# Fitting a minibinder to the edge of a thioredoxin fold

The surface covered here is an exposed strand, with neighbouring helices and loops, on a DSBA family thioredoxin domain containing protein from Blastocystis. A 63-residue minibinder lays its third strand alongside that edge. All structures and outcomes below are computed predictions, judged at the interface, and none is measured.

Target: METARQPLKVDVYFDYSCPWCYIGFKRYHEAIARYGKTVELAQHPYFIDMGIDPNGEDYYAYNKRRWGSDAWVAGMKQSGEKDGALFRNWKVWPNTLNAHRLLAYARSVHFPRTTELIDRLFSLTYEEGENISSIDVLTRVANELGLEGAEGVLRSTQFIEQVVDEDEYAKRDLEIEGVPFFIVNDKYYLEGANHPAAFVSVFRLLDRDEA

Starting binder: MINNKLPKLKILKARIRKNKNGFTLELFVEDDDGDEFYIYPIVEGPSEEEFKKEIKKILKLFE

Modelled complex:
């Protein structure tokens, strides 16, 4: 028995400079595959550190400045290995303002590959040692994915106020204190790079309520 | 006809915290496979009494 209804909706608040967000998206994708039904995903900006240099910061320098060392990284990498979140070449902590502006633009034109855009920017950062602070890097990715008009937007001031306001709303009004942060069908929160089973369980609970 | 015998979540711990506009219900649960995780049902009540009624309804989903 399969009843017709609206797909479940998930809102995710995330940042590209958050390595747990990279892991969290992998786990989310696994949960979607296990669930096997259409789920609509809306992606929202969050800045874990507004003070990152606009050109990004060296991996070692940033970890020393922010965390005292990079000693925490090995455990985090180990945690994400089974999910395919590979940190093979992490060289830069990026400033993510322009990356979030690119996503805001993509959404404004109903670009159908926003999830692929996000996944590509994560892999560029953590697997390929690229710097997504760079408008040139972001423009190249947009062109590869067929997102037209991106360079003109990124070299303008478009979407700056929007993504900053969205971040402030997430922090002030939704009281989000860490990312990734998931809201499922406006009825459940799921915090962090959560187990895929958490998502599947919540999805199935919501299916039961609507059956 | 499919009955509602979906895998059940067993509540291991429940905590209620006050937030800006009401309360947060935090559930630590175990699924049929033994995986344990937190879920946070959204409970937005206009009053403390309505919030308590909504919590009771939510907890019944987990039996």

Each mutant is built on the incumbent, the best design so far, and compared with it. Residues numbered up to 63 are the binder's; higher numbers are the target's.

## The third strand and its flanks

Binder L9 touches target S201, D35 touches H195, and P41 rests on Y188. How does L9→N/D35→S/P41→I stack up against the starting design on predicted binding?

Result: Far behind it. No reliable complex emerges. Making L9 polar or crowding Y188 with a branched side chain could be responsible.

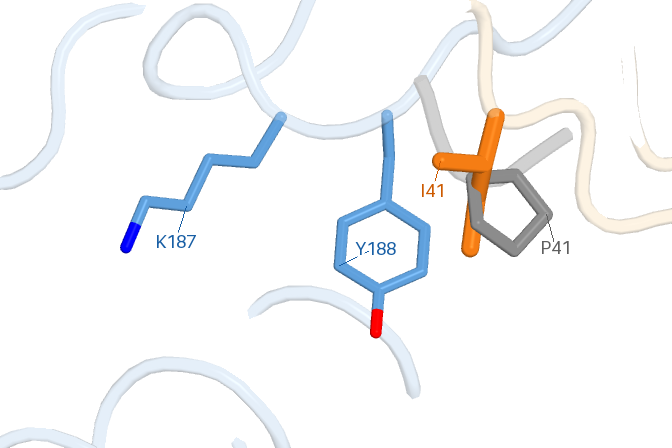
P41→I overlaid on the earlier pose near K187 and Y188, with the old side chain gray, the new one orange and target residues blue. Here and below, any dashes link polar atoms that lie close in one sampled model; only those that persist from model to model count as bonds in the text.

L6 lies against R208, L27 has no lasting target contact, and D35 meets H195. Can L6→D/L27→M/D35→N out-bind the incumbent in the model?

Result: No, it ties. D6 still meets R208, M27 stays uninvolved, and N35 touches A197 instead. An acid beside arginine brings no evident gain here.

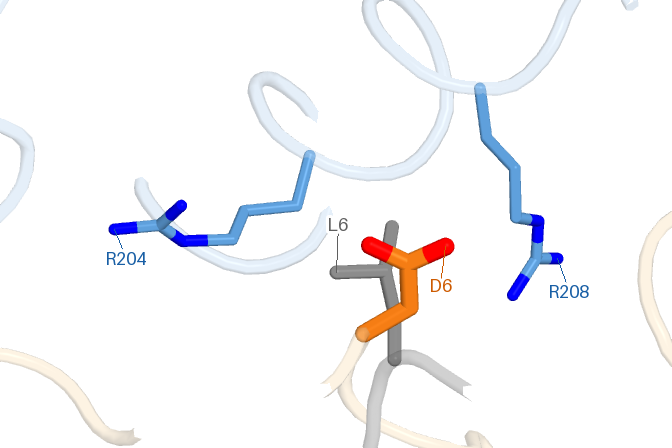
L6→D beside target R204 and R208.

N4 makes no regular contact, F37 covers A197, A198 and S201, and I39 meets L190 and V202. Does N4→D/F37→Y/I39→M weaken predicted binding?

Result: Yes, greatly. The model cannot settle on a pose. Both strand mutations are conservative, so this largely nonpolar patch may be particular about shape.

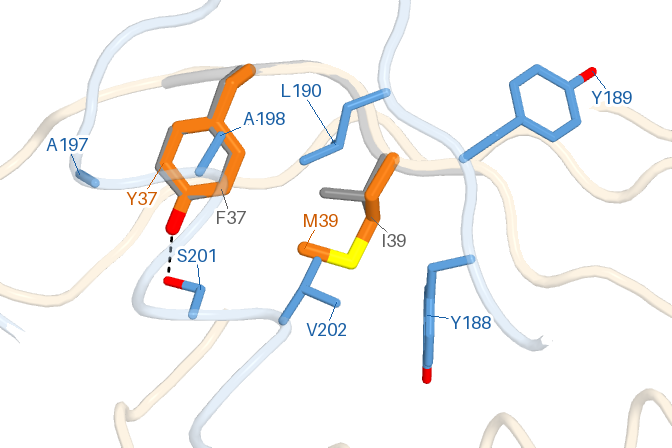
F37→Y and I39→M among target L190, A197, A198, S201 and V202.

L6 touches R208, P7 has no stable partner, and N19 grazes E175. Is L6→D/P7→V/N19→M likely to strengthen binding?

Result: Yes, likely, and it becomes the incumbent. V7 reaches R204, D6 loses its contact, and M19 still only grazes E175. Valine against the arginine's hydrocarbon stem is a plausible but unisolated cause.

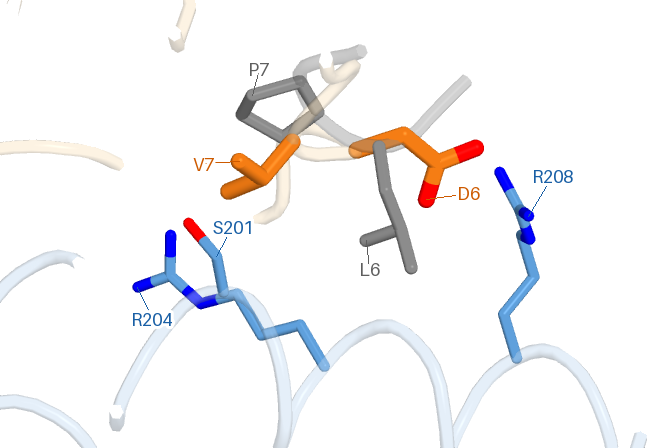
P7→V and L6→D near target S201, R204 and R208.

F37 covers its alanine patch, Y38 skims L190 and N194, and L61's backbone hydrogen-bonds to R208. Is F37→I/Y38→W/L61→I predicted to be beneficial, detrimental or neutral?

Result: Strongly detrimental, with no dependable pose. Isoleucine keeps position 37 hydrophobic but may be a poor substitute for a flat ring.

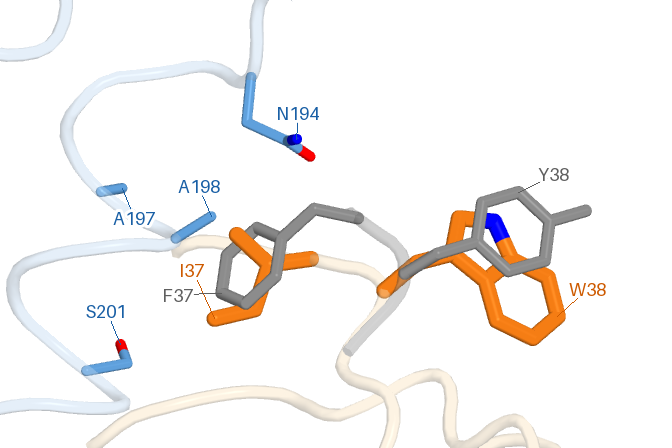
F37→I and Y38→W by target N194, A197, A198 and S201.

## Along the paired strands

L9 touches S201 and L205, and D35 touches A197. I42 lies along D186 through Y189 and pairs its backbone with K187. How does L9→F/D35→Y/I42→D stack up on modelled binding?

Result: Far behind the incumbent, with no convincing placement. Aspartate is a poor strand former and would put negative charge near D186, making it a reasonable suspect.

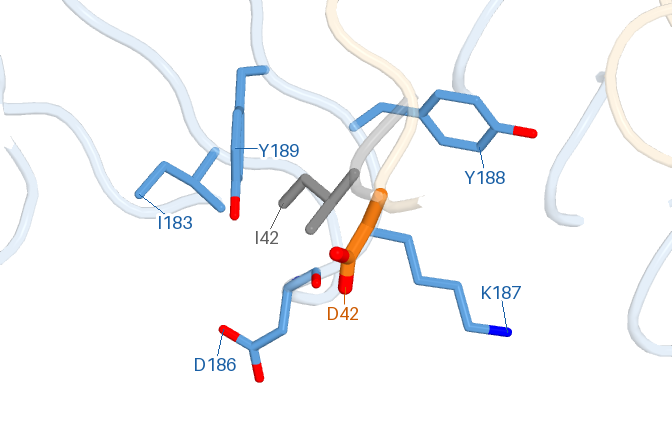
I42→D facing target D186, K187, Y188 and Y189.

R17 brushes E191, Y40 pairs its backbone with Y189 while touching Y189 and E191, and I42 pairs with K187. Can R17→K/Y40→R/I42→E out-bind the incumbent in the prediction?

Result: No, it falls far short, and the pose is uncertain. Charged side chains may shelter the paired backbones less well than the tyrosine and isoleucine they replace.

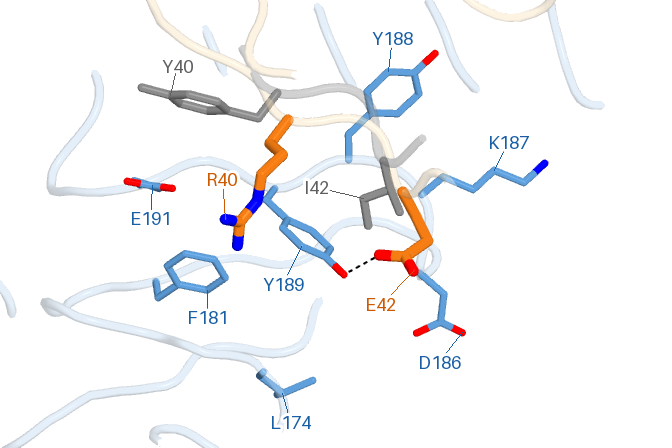
Y40→R and I42→E along target K187, Y188, Y189 and E191.

T24 just reaches Y189, D35 meets A197, and Y40 lies against Y189 and E191. Does T24→I/D35→E/Y40→Q make a weaker binder in the model?

Result: Yes, much weaker. No trustworthy complex forms. Glutamine keeps some polarity at position 40, but the missing ring may matter more.

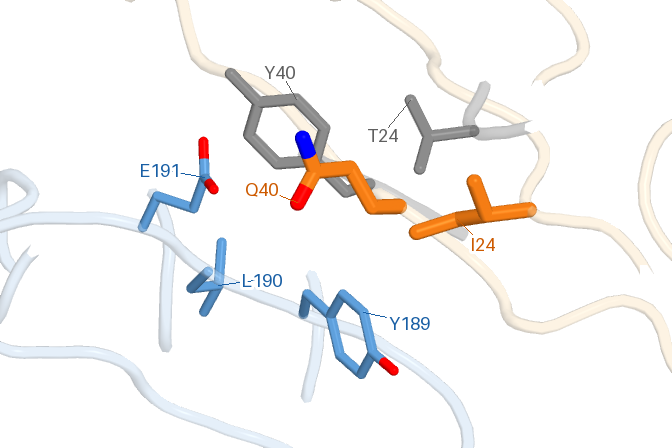
Y40→Q and T24→I near target Y189, L190 and E191.

L9 contacts S201 and L205, K20's backbone bonds to E175, and Y40 pairs with Y189. Is L9→I/K20→G/Y40→H likely to strengthen binding?

Result: No, probably neutral. All three positions keep their contacts, suggesting that histidine's ring can stand in for tyrosine's. M19 and T24 settle against Y189, while binder E26 comes close to the like-charged E191, perhaps offsetting any gain.

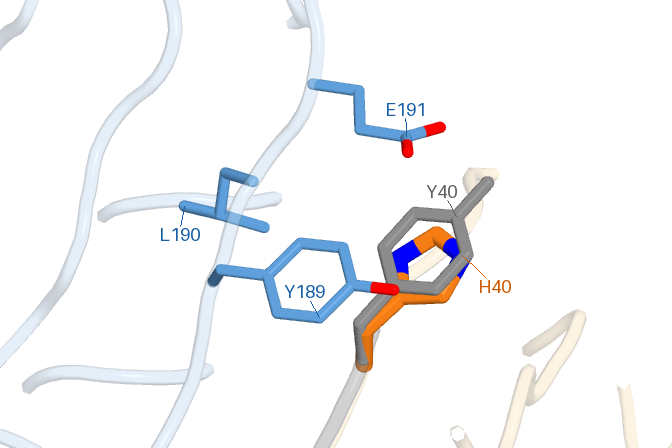
Y40→H beside target Y189, L190 and E191.

## Around the alanine patch and the two tyrosines

T24 grazes Y189, D35 touches A197, and G45 has no consistent contact. Which label fits the prediction for T24→S/D35→Y/G45→A: beneficial, detrimental or neutral?

Result: Beneficial, and this is the new incumbent. Y35 spans H195 and A197, while S24 and A45 add little directly. I39 trades V202 for Y188, and F37 loses A197. The larger ring at 35 may help, though D35→Y also appeared in a much poorer mutant, so its companions matter.

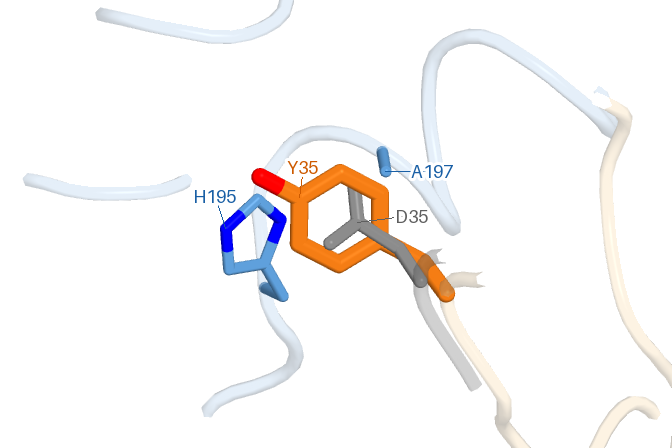
D35→Y next to target H195 and A197.

L9 touches S201, R17 hydrogen-bonds to Y189 and forms a salt bridge with E191, and F37 covers A198 and S201. How does L9→H/R17→F/F37→E compare on predicted binding?

Result: Far behind. The model finds no secure arrangement. The mutant gives up the salt bridge and brings charge to a mostly nonpolar patch; either could be costly.

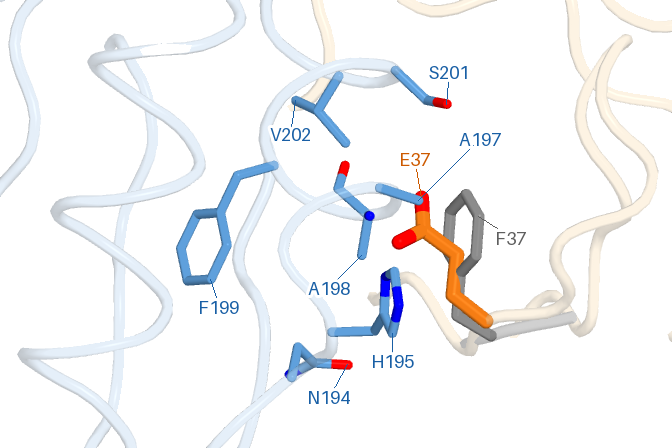
F37→E overlaid on the earlier pose near target A197, A198, S201 and V202.

N4 has no steady partner, I39 sits against Y188 and L190, and Y40 meets Y189 and E191. Can N4→W/I39→W/Y40→M out-bind the incumbent in the model?

Result: No, it falls far short, without a credible pose. Tryptophan may be too bulky at 39, and position 40 again loses its ring.

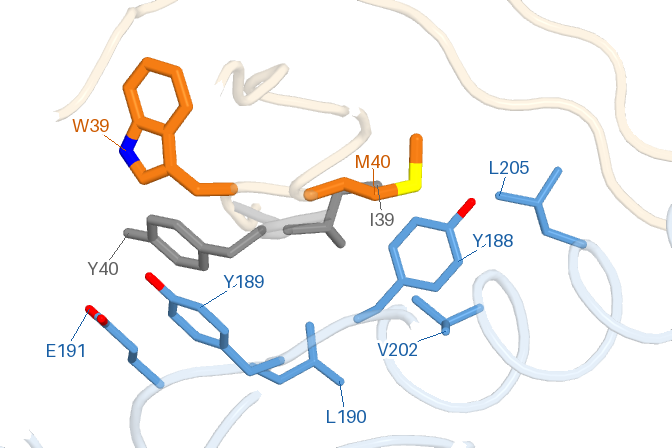
Y40→M and I39→W overlaid on the earlier pose by target Y188, Y189, L190 and E191.

N4 and K5 make no lasting contacts, and P41 rests on Y188. Does N4→K/K5→D/P41→A weaken predicted binding?

Result: Not weaker, just equivalent. A41 keeps Y188, D5 skims R204, and K4 stays free. Elsewhere, K20 gains contact with E175, F37 reaches L190, and S24 hydrogen-bonds to Y189. The R17–E191 salt bridge and N21's bonds to E175 disappear, so gains and losses may cancel.

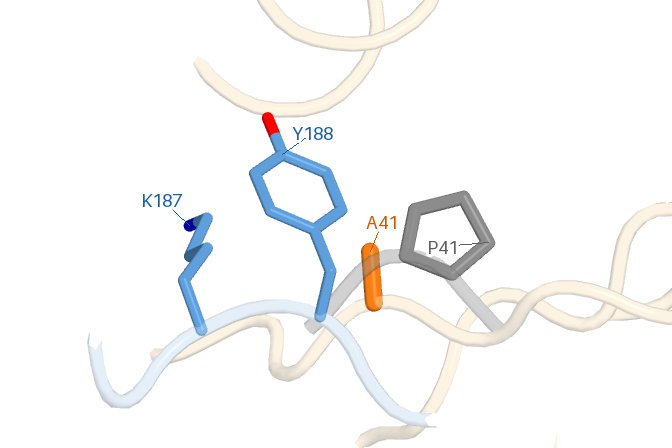
P41→A beside target K187 and Y188.

K20's backbone bonds to E175, Y35 covers H195 and A197, and F37 covers A198 and S201. Is K20→Y/Y35→A/F37→R likely to strengthen binding?

Result: No, it probably weakens it severely. No reliable pose remains, perhaps because both rings covering this end of the target helix are gone.

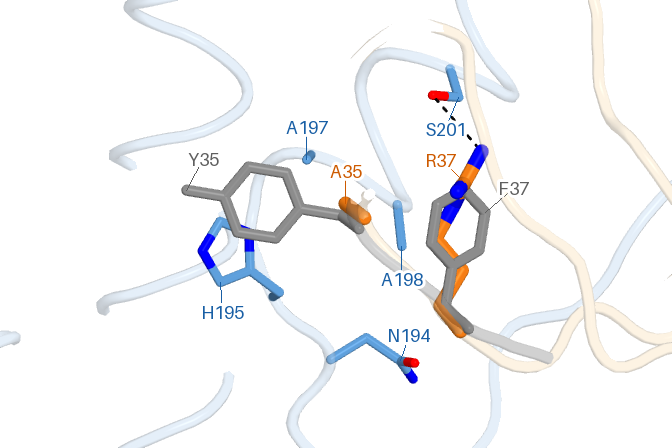
F37→R and Y35→A near target H195, A197, A198 and S201.

K5 and G22 lack regular contacts, and P41 touches Y188. Is K5→D/G22→F/P41→A beneficial, detrimental or neutral for modelled binding?

Result: Beneficial, and it takes over as incumbent. F22 lies against Y189, A41 keeps Y188, and D5 brushes R208. K20 meets E175, N21 bonds to D173's backbone, and S24 bonds to Y189. The R17–E191, Y35–A197 and I39–L190 contacts lapse. K5→D/P41→A only tied when combined with N4→K, which points to the new ring at 22 as the likely help.

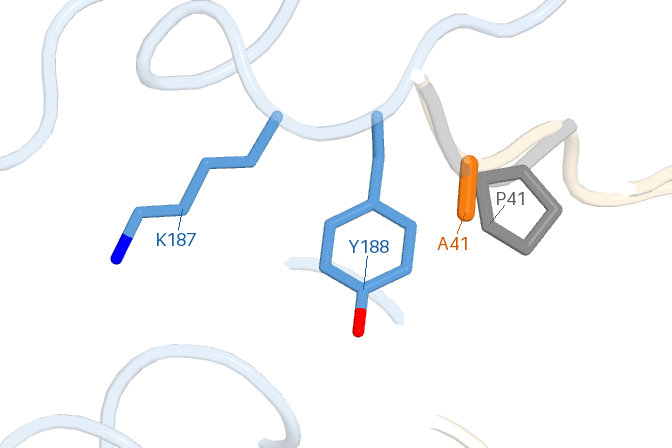
P41→A with target K187 and Y188.

## The target helix and the binder's ends

N4 and D6 both graze R204, while F37 covers A198 and S201. How does N4→Y/D6→V/F37→S stack up on predicted binding?

Result: Far behind the incumbent, with no believable complex. Small, polar serine would probably leave the alanine patch uncovered.

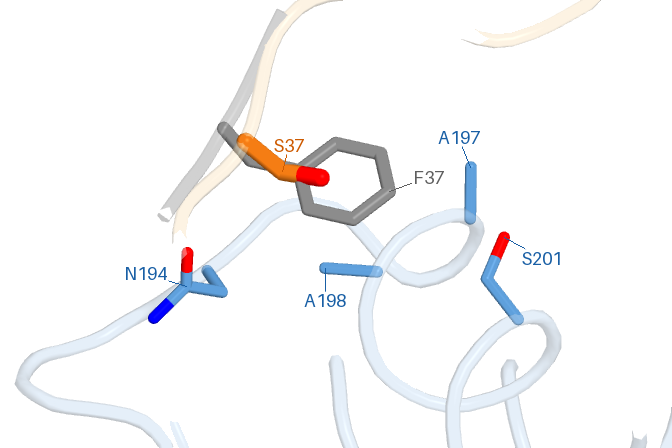
F37→S overlaid on the earlier pose by target N194, A197, A198 and S201.

F22 touches Y189, and I42 pairs with K187 and touches K187 and Y189. L61 lies against R208 and D209, its backbone bonded to R208. Can F22→L/I42→A/L61→K out-bind the incumbent in the model?

Result: No, it falls short. L22 turns to E175, and A42 keeps the backbone pairing but loses its side-chain packing. K61 reaches Y188, L205 and L206 and forms a salt bridge with D209. R17 regains E191, while the K20–E175 packing and N21–D173 bond go. The new salt bridges apparently cannot make up for losses such as the cover over Y189.

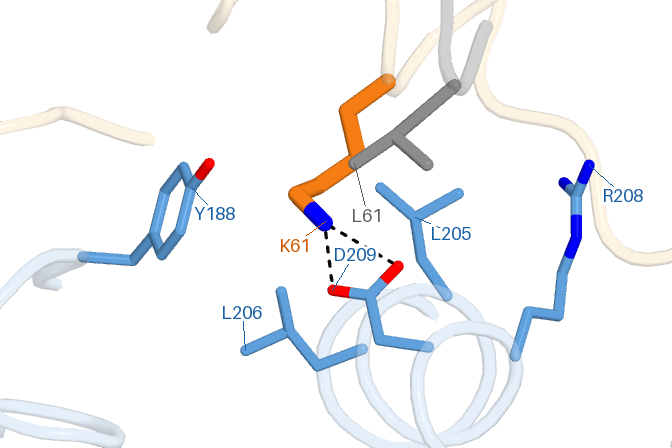
L61→K among target Y188, L205, L206, R208 and D209.

N4 skims R204, binder helix residue I58 skims Y188, and L61 contacts R208 and D209. Does N4→D/I58→E/L61→G weaken predicted binding?

Result: Yes, plainly. D4 loses touch, E58 only brushes K187 and Y188, and G61 keeps just the backbone bond to R208, although R17 regains its salt bridge. Removing two hydrophobic side chains may cost both packing and helix stability.

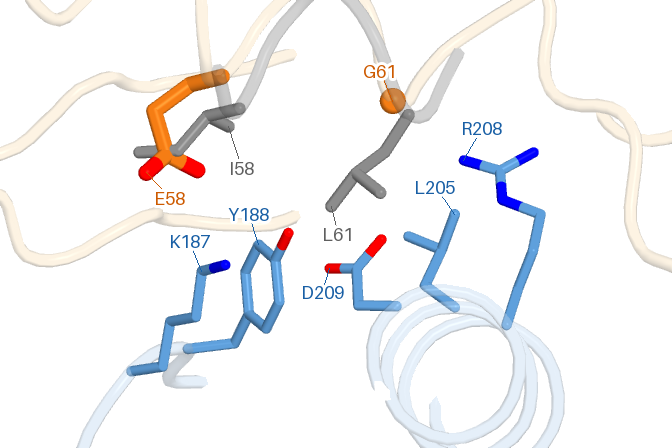
L61→G and I58→E near target K187, Y188, R208 and D209.

## What this surface wants

The best design combines L6→D/P7→V/N19→M, T24→S/D35→Y/G45→A and K5→D/G22→F/P41→A. Its predicted binding is far better than the starting design's, and its modelled interface is confident.

Final binder: MINNDDVKLKILKARIRKMKNFFSLELFVEDDDGYEFYIYAIVEAPSEEEFKKEIKKILKLFE

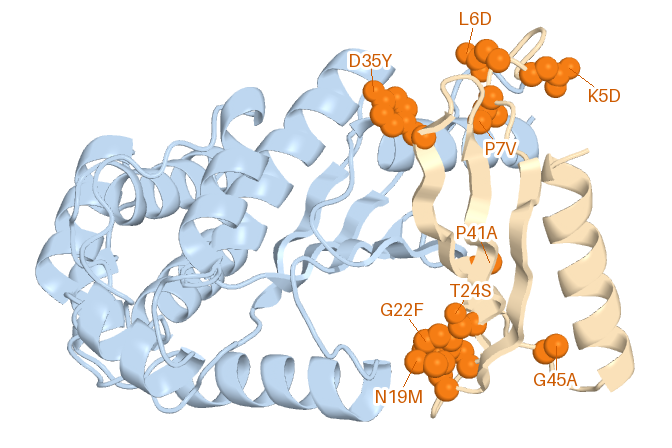
The final complex, with the target pale blue, the binder pale orange and side chains that differ from the start as orange spheres.

Because mutations always came in groups, preferences at single positions are inferences. The predictions favor a paired strand at the core, with binder positions 40 and 42 bonded to the backbones of target Y189 and K187. They favor a ring at 40, tyrosine or histidine, isoleucine at 39 and 42, and a compact alanine or proline at 41 against Y188. Phenylalanine suits position 37 over A198 and S201: every mutant replacing it fares far worse, even with tyrosine.

Around that core, the predictions favor rings at 22 against Y189 and at 35 against H195. Along the target helix from S201 to D209, they favor valine at 7, leucine or isoleucine at 9 and leucine at 61, with the unvaried F62 on L205. Polar contacts sit at the rim, where K20 and N21 engage D173 and S24 bonds to Y189.

The changes to avoid, on these predictions, are charge at 37, 40 or 42, extra bulk at 39, and trading hydrophobic cover for a salt bridge.